# Editing a minibinder against ribosomal protein uL23

The target is the archaeal large ribosomal subunit protein uL23: MEKKARPASVWGAKKSAGRAAGRAETSSSFDPYAVLKAPLSTEKSIRQIEFENKLVFAVDRSATKRDVKRAVEQLFKVKVAAVNIQNAFQGTKRAYVRLASGSLASDVSADLGLI

The starting binder is: SPEEERDRAIREAFFKMFFRLLRMLARLRRAGPSPEVRRLIREIRRAFERLDRAYEEFQRAVEERRRNQ

Backbone model:
Amino acid sequence: MEKKARPASVWGAKKSAGRAAGRAETSSSFDPYAVLKAPLSTEKSIRQIEFENKLVFAVDRSATKRDVKRAVEQLFKVKVAAVNIQNAFQGTKRAYVRLASGSLASDVSADLGLI
Amino acid sequence: SPEEERDRAIREAFFKMFFRLLRMLARLRRAGPSPEVRRLIREIRRAFERLDRAYEEFQRAVEERRRNQ
Repeated sequence: MEKKARPASVWGAKKSAGRAAGRAETSSSFDPYAVLKAPLSTEKSIRQIEFENKLVFAVDRSATKRDVKRAVEQLFKVKVAAVNIQNAFQGTKRAYVRLASGSLASDVSADLGLI
Repeated sequence: SPEEERDRAIREAFFKMFFRLLRMLARLRRAGPSPEVRRLIREIRRAFERLDRAYEEFQRAVEERRRNQ
């Protein structure tokens, strides 16, 4: 009767992210302002915030959904549920960012000192 | 560069103000409908419009400076 503990050997792929490992000292840290160019505050955009929990940003032409999610979560300390990217006129790119339910109105963010 | 650091700080301030307005709007909507809440929401929307215009002016100033090098 032999012990082939093979089933346990596959688990090691999920290591803790370890923010400590993320300090690669190269200081090529992610810059959310290289991704997010401007928040859009038009009347239509404000309605999307009010009724759809969506923020709209003008973003860098090379920005991906992952880049936008990371930038928004880092800047505003919120959780992002989805990102949709659309090319706008003139080659500009827009990102529609849906926040997790209650993320904007809750005490989850560290920056609640707005008042 | 010092100039780039200042531009970055100003842009950060604009994003923080935008986020502040968003949280105020969310809080007001949870308070429920009333004449007072509707008035405050209108004022928040006016603040968004002012912020948008101010940010456009800032972007224009930065662009003009880059052109002059």

All structures and changes in binding described here are computational predictions, and none is confirmed by measurement.

## Round 1: F19I+R20Y+L22F

What's the likely effect of F19I+R20Y+L22F in the binder's first helix? F19 rests on target F76 and L104, L22 on target I49, L55 and L104, and R20 has no steady partner.

A large loss in binding is predicted, so the starting design remains the baseline. No reliable bound arrangement emerges. Phenylalanine may crowd position 22, though the three edits cannot be judged separately.

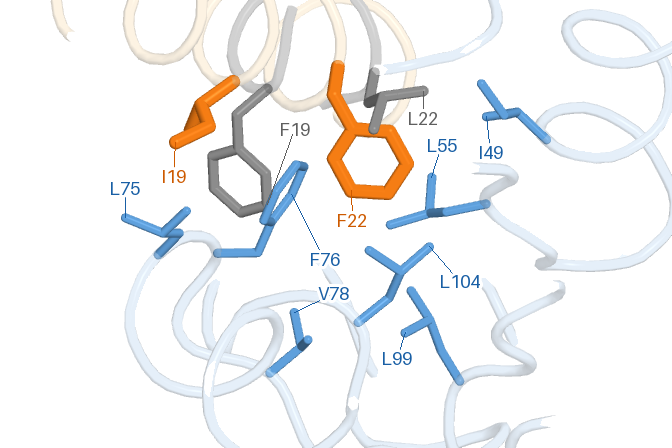
L22F and F19I, with old side chains in gray, new ones in orange, and target residues including I49, L55, F76 and L104 in blue. Dashes in these pictures mark polar contacts in a single prediction; the text follows the consensus of the predictions, so the two can differ.

## Round 2: R8K

Would R8K make the binder better, given that R8, in the first helix, forms a salt bridge with target D31 and leans on target Y33?

Probably not; it looks worse and is dropped. Lysine keeps the charge but holds neither contact, suggesting that arginine's reach and flat tip matter.

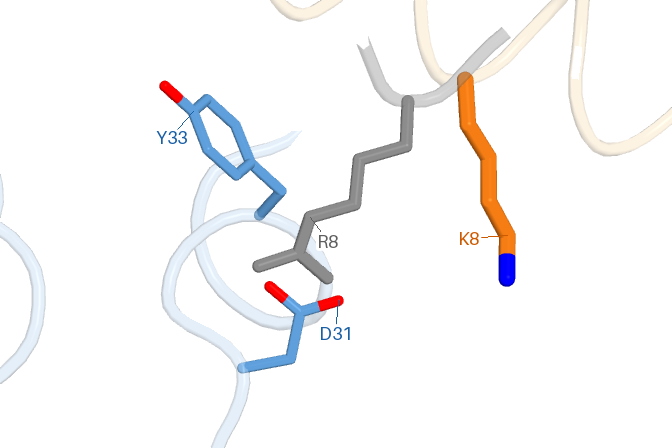
R8K beside target D31 and Y33.

## Round 3: R8Q+F15P+F48M

Could you tell me whether R8Q+F15P+F48M improves predicted affinity? R8 meets target D31 and Y33, while F15 nestles among target Y33, L36, K37, A38, P39, F57 and F76. F48, in the second helix, touches target S41 and I46.

No, predicted affinity drops sharply, and the baseline stands. The variant has no convincing placement. Proline plausibly disrupts the helix while removing a well-buried ring, but the other edits may contribute.

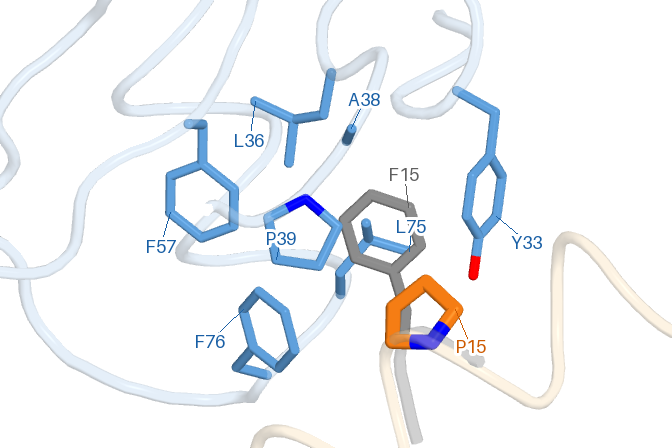
F15P laid onto the earlier pose, near target Y33, P39, F57 and F76.

## Round 4: L51N

Would ordering L51N give me a better binder, when L51 in the second helix has no stable contact with the target?

No, a worse binder is predicted, so the baseline holds. Asparagine finds no steady partner either, and the contacts do not explain the loss.

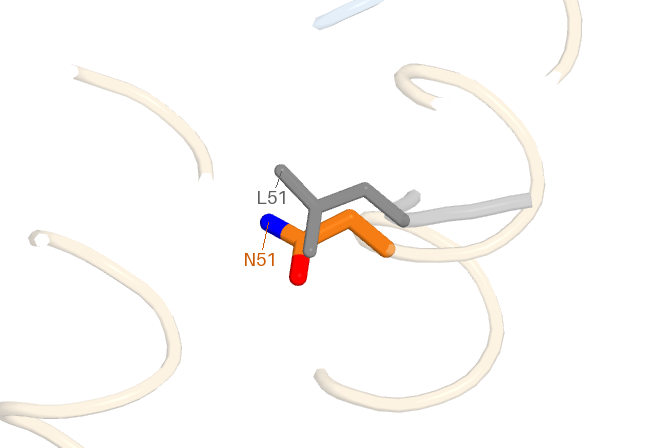
L51N, with no target residue near enough to draw.

## Round 5: F48Y+D52G+Q59K

Is the F48Y+D52G+Q59K variant predicted to be a weaker or stronger partner? Along the second helix, F48 lies against target S41 and I46, D52 meets target S41, and Q59 grazes target A38.

Much weaker, the prediction suggests, and it is set aside. No dependable complex forms in the model. Glycine may loosen the helix, or tyrosine's hydroxyl may fit poorly.

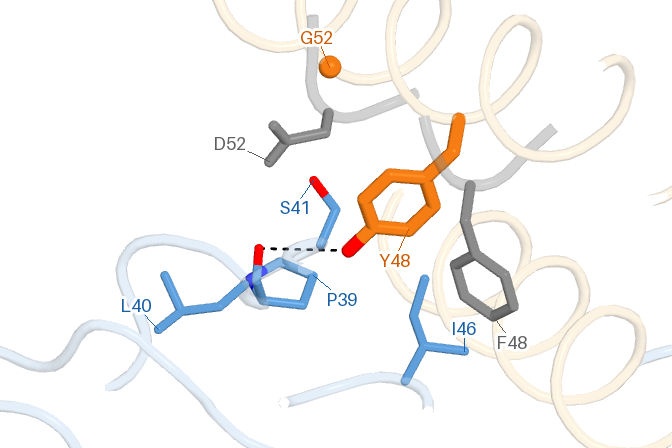
F48Y and D52G near target P39, L40, S41 and I46.

## Round 6: L22V

What's the likely effect of L22V, where the first helix's leucine sits against target I49, L55 and L104?

A large gain in binding is predicted, and L22V enters the baseline. Valine keeps the same partners, while binder F18 and F48 now also reach target I49. The smaller side chain probably lets its neighbors settle onto this hydrophobic patch, even though binder R11 comes near the similarly charged target K37.

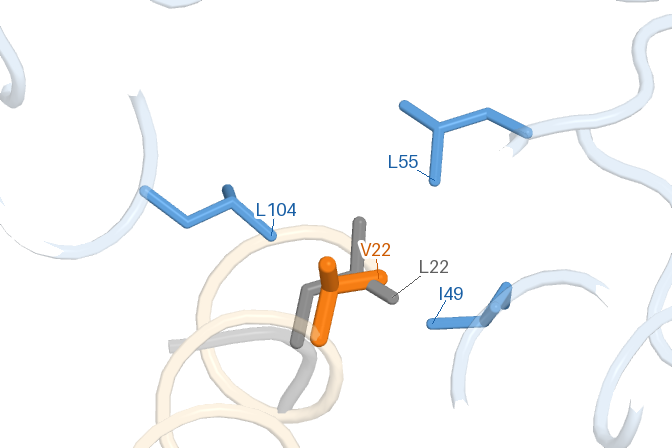
L22V among target I49, L55 and L104.

## Round 7: R8K+F18I+F48L

Would R8K+F18I+F48L make the binder better? R8 engages target D31 and Y33, F18 in the first helix covers target P39, I49 and F57, and F48 touches target S41, I46 and I49.

Probably not; it looks far worse and is discarded. How it would bind is uncertain. R8K is already unfavorable alone, and removing two aromatic rings likely thins the packing too.

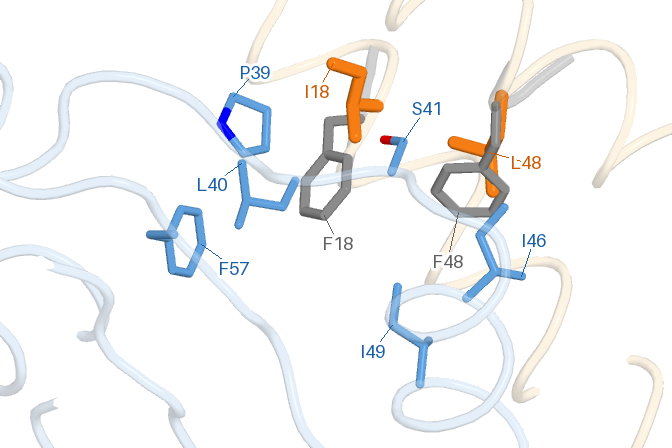
F18I and F48L laid onto the earlier pose, near target P39, I46, I49 and F57.

## Round 8: F48L

Could you tell me whether F48L alone improves computed affinity, replacing the ring that rests on target S41, I46 and I49?

No, computed affinity drops, leaving the baseline as it is. Leucine makes no lasting contact, probably because it is shorter. The binder shifts: its F18 trades target I49 and F57 for S41, and its F19 picks up target P39 and V108.

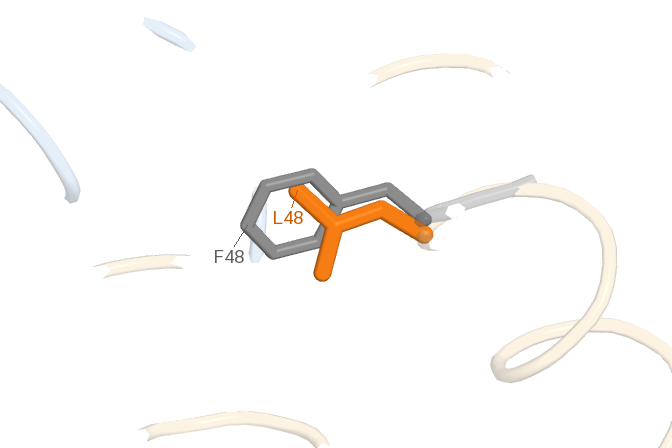
F48L with the old binder laid onto the new pose and no target residue near enough to draw.

## Round 9: A26L+F48L+D52Q

Would ordering A26L+F48L+D52Q give me a better binder than I have now? A26 in the first helix touches target L104, F48 meets target S41, I46 and I49, and D52 rests on target S41.

Yes, a better binder is predicted, and all three edits join the baseline. In a shifted pose, L26 reaches target E50 and S106, while L48 only brushes target I46. Q52 hydrogen-bonds to the backbone of target P39 and S41, and to the S41 side chain. The new contacts at 26 and 52 plausibly outweigh the lost ring, though neither edit is tested alone.

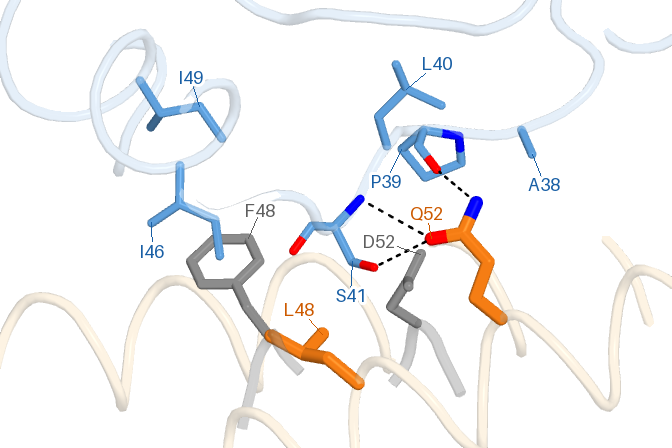
D52Q and F48L beside target P39, S41, I46 and I49.

## Round 10: R11W+K16L+L26A

Is the R11W+K16L+L26A variant expected to be a weaker or stronger partner? In the first helix, R11 leans on target Y33, K16 touches target L114 and hydrogen-bonds to the target's I115 backbone, and L26 meets target E50 and S106.

Far weaker, it appears from the model, so none is kept. Binder W11 contacts target Y33, L75 and the L36 backbone, and L16 finds target L112, but A26 scarcely reaches target A105. Losing the packing at 26 and the lysine's hydrogen bond may outweigh these additions.

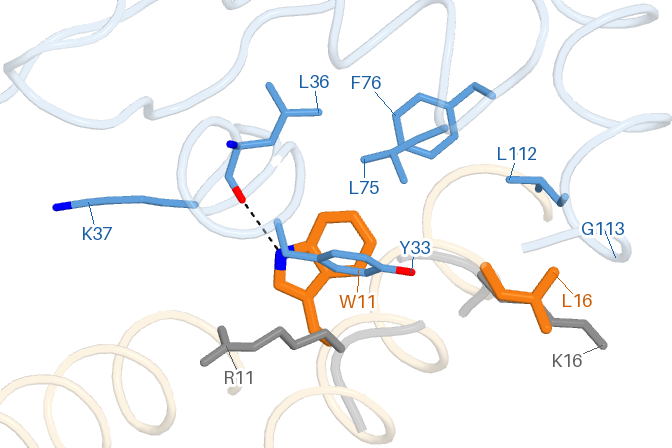
R11W and K16L near target Y33, L36, L75 and L112.

## Round 11: E12S+K16E+R23G

What's the likely effect of E12S+K16E+R23G in the first helix? E12 lies on target Y33, K16 contacts target L114 and I115, and R23 skims target S106, D107, S109 and A110.

Likely no real change, and the baseline stays. The replacements make only glancing contacts: S12 with target Y33 and L112, E16 with target L112, and G23 with target S106. These positions seem to contribute little in this pose.

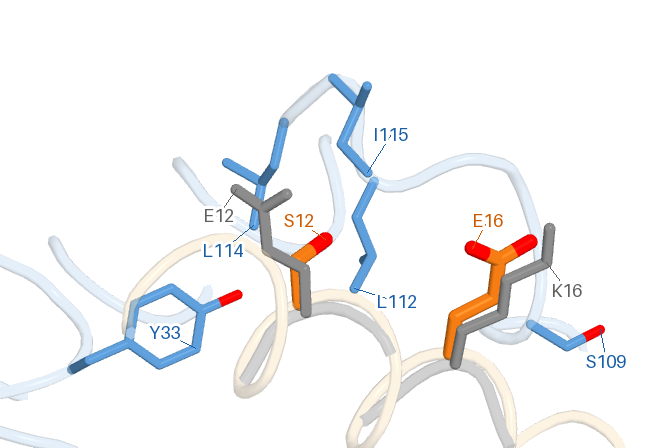
K16E and E12S near target Y33, L112, L114 and I115.

## Round 12: R23L+L25W+R45S

Would R23L+L25W+R45S make the binder better? R23 lightly touches the target around S106, L25 rests on target I46, and R45 in the second helix forms a salt bridge with target E43.

Probably not; it looks much worse and is dropped. L23 meets target A105, V108 and S109, and W25 stays on target I46, but S45 has no steady partner. The binder moves, separating its R8, F15 and L26 from target Y33, F76 and S106, respectively. Tryptophan's bulk and the missing salt bridge are both possible causes.

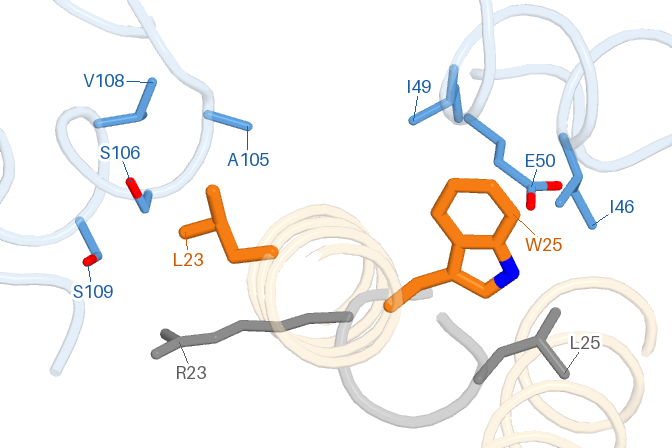
R23L and L25W near target I46, A105, V108 and S109.

## Round 13: L25P

Could you tell me whether L25P improves modelled affinity, at a spot where the first helix presses on target I46?

No, modelled affinity drops steeply, so leucine stays. Proline loses that contact and the pose changes. Some contacts appear elsewhere, but binder F18 leaves target S41, and binder F19 leaves target P39 and F57. Lacking a backbone hydrogen-bond donor, proline likely distorts the helix.

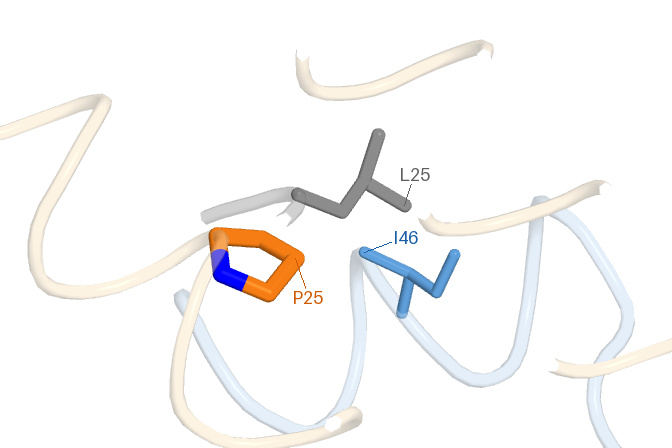
L25P beside target I46.

## Round 14: F18M+V22F+L26H

Would ordering F18M+V22F+L26H give me a better binder? On one face of the first helix, F18 covers target P39, L40 and S41, V22 grazes target I49, and L26 meets target E50 and S106.

No, a far worse binder is expected, and the baseline holds. The model cannot place it reliably. As in round 1, phenylalanine may be too large for position 22, although again it comes with other edits.

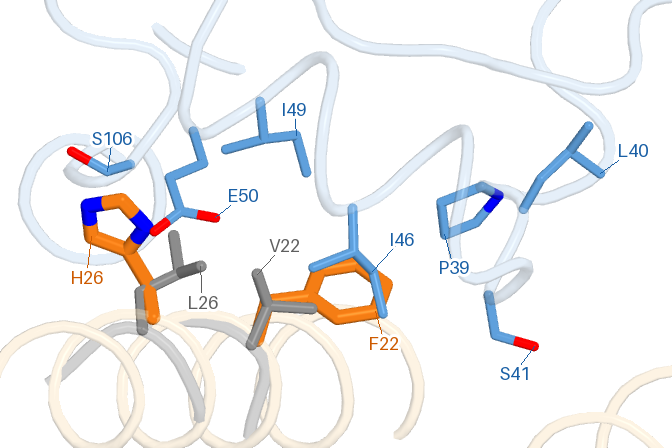
L26H and V22F laid onto the earlier pose, near target I46, I49, E50 and S106.

## Round 15: I44T

Is the I44T variant predicted to be a weaker or stronger partner, given that I44 in the second helix makes no consistent target contact?

Apparently neither, by prediction, and the edit is not carried forward. Threonine also stays off the target, which probably explains the tolerance.

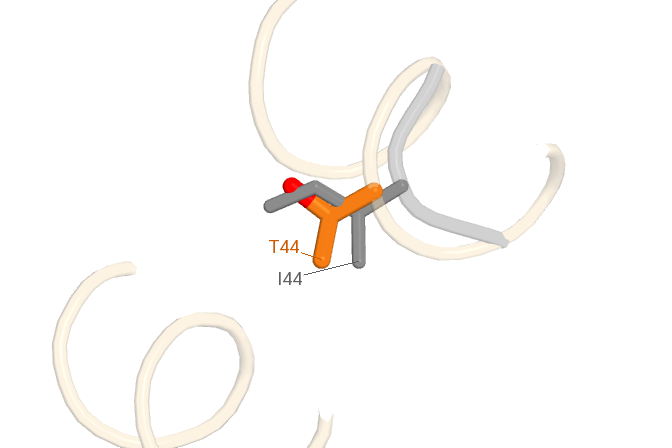
I44T, with no target residue close enough to show.

## Round 16: R11I+F19M+L51N

What's the likely effect of R11I+F19M+L51N? R11 touches target Y33, F19 spreads across target P39, L55, F57, F76, V108 and S109, and L51 has no regular target partner.

A gain in binding is expected, making this the baseline. I11 stays on target Y33, M19 fits against target L55, F76 and L104, and N51 remains off the interface. As the pose shifts, binder F18 exchanges target S41 for I49 and F57, and binder F15 regains target K37. Flexible methionine may permit this reseating, but no edit can take sole credit, and L51N alone is unfavorable in round 4.

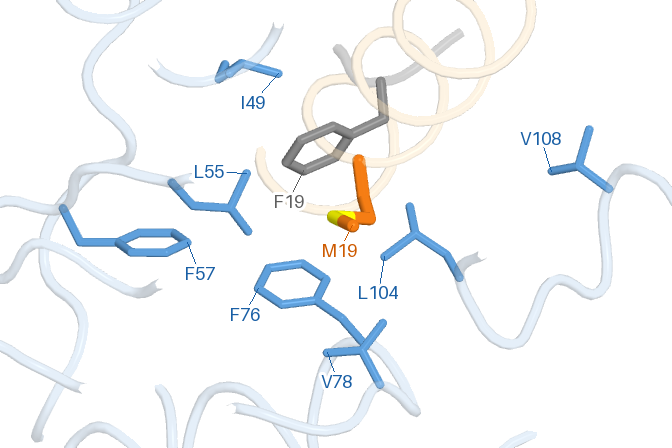
F19M among target L55, F57, F76 and L104.

## Round 17: R8N+F15Q+Q59D

Would R8N+F15Q+Q59D make the binder better? R8 holds target D31 and Y33, F15 fills the target pocket around L36, P39, F57 and F76, and Q59 just reaches target K37.

Probably not; it looks far worse and is left behind. N8 merely brushes target W11, Q15 retains only target F76, and D59 has no steady contact. Binder Q52 and Y55 lose hydrogen bonds to the backbone of target T42 and K37. A polar side chain in the hydrophobic pocket and the lost salt bridge probably both hurt.

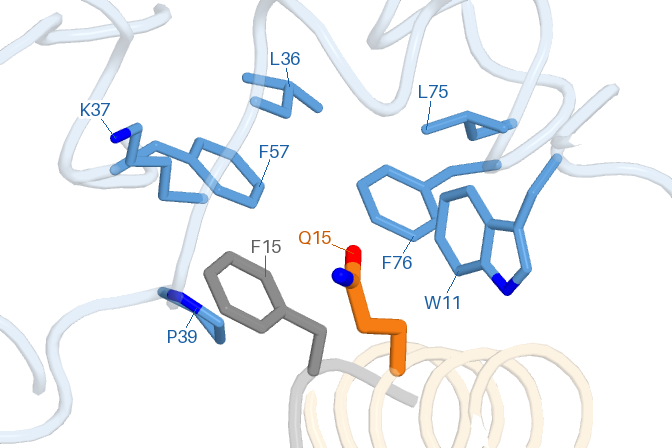
F15Q near target L36, P39, F57 and F76.

## Round 18: F18Q+R29F+Q52W

Could you tell me whether F18Q+R29F+Q52W improves the expected affinity? F18 sits on target P39, I49 and F57. R29, in the first helix, lies against target E50 and F51, forming a salt bridge with the former. Q52 touches target L40 and hydrogen-bonds to the backbone of target S41 and T42.

No, predicted affinity drops greatly, and the baseline is unchanged. No trustworthy bound structure results, perhaps because hydrophobic packing, a charge pair and backbone hydrogen bonds are all disturbed at once.

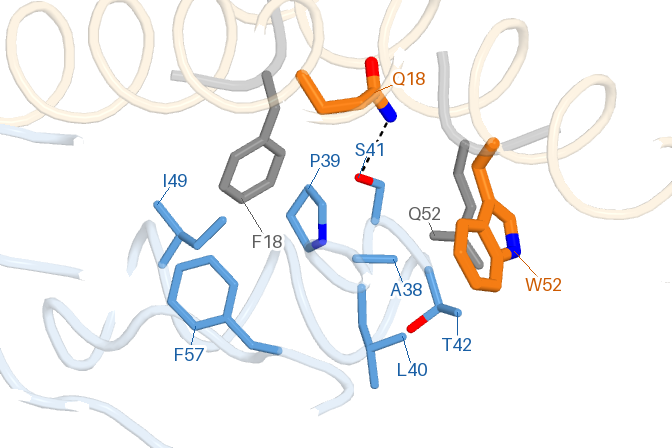
Q52W and F18Q near target P39, S41, T42, I49 and F57.

## Round 19: F15W

Would ordering F15W give me a better binder, with F15 surrounded by target Y33, L36, K37, A38, P39, F57 and F76?

No, a much worse binder is predicted, so phenylalanine stays. Tryptophan keeps most partners but loses target K37 and F76. Binder F18 also leaves target I49, and binder R23 and Q52 lose hydrogen bonds to the backbone of target F76 and T42. The larger ring probably overfills the pocket.

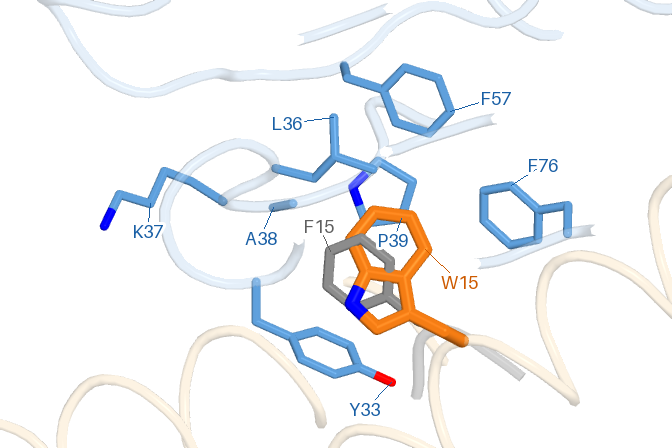
F15W among target Y33, L36, K37, P39, F57 and F76.

## The resulting design

The best design is the round 16 baseline, carrying R11I+F19M+L22V+A26L+F48L+L51N+D52Q. It is predicted to bind far better than the start, with a confidently modelled interface.

Its sequence is: SPEEERDRAIIEAFFKMFMRLVRMLLRLRRAGPSPEVRRLIREIRRALERNQRAYEEFQRAVEERRRNQ

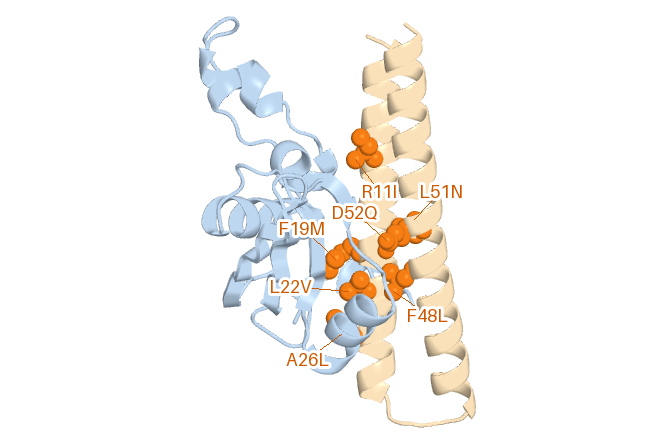
The final complex, with the target pale blue, the binder pale orange, and side chains that differ from the start as orange spheres.

## What does this target want from a binder?

The predictions favor a hydrophobic first-helix face with carefully sized side chains. Binder position 15 prefers phenylalanine in the pocket around target Y33, P39, F57 and F76, and every variant that replaces the neighboring F18 fares badly, though always alongside other edits. Small, branched valine at 22, against target I49 and L55, is the clearest single gain. Binder I11, M19 and L26 are favored as parts of combinations.

Around this core, the models favor arginine at 8, paired with target D31, and support glutamine at 52 for bonding to the backbone near target S41. In the best design, binder R29 and R45 pair with target E50, and binder Y55 bonds to the target's K37 backbone.

The predictions argue against proline within the first helix, tryptophan at 15 and, less certainly, polar residues at 15 or 18 and a large ring at 22. F48L and L51N are each unfavorable alone, so their presence in the best design is no reason to copy them singly.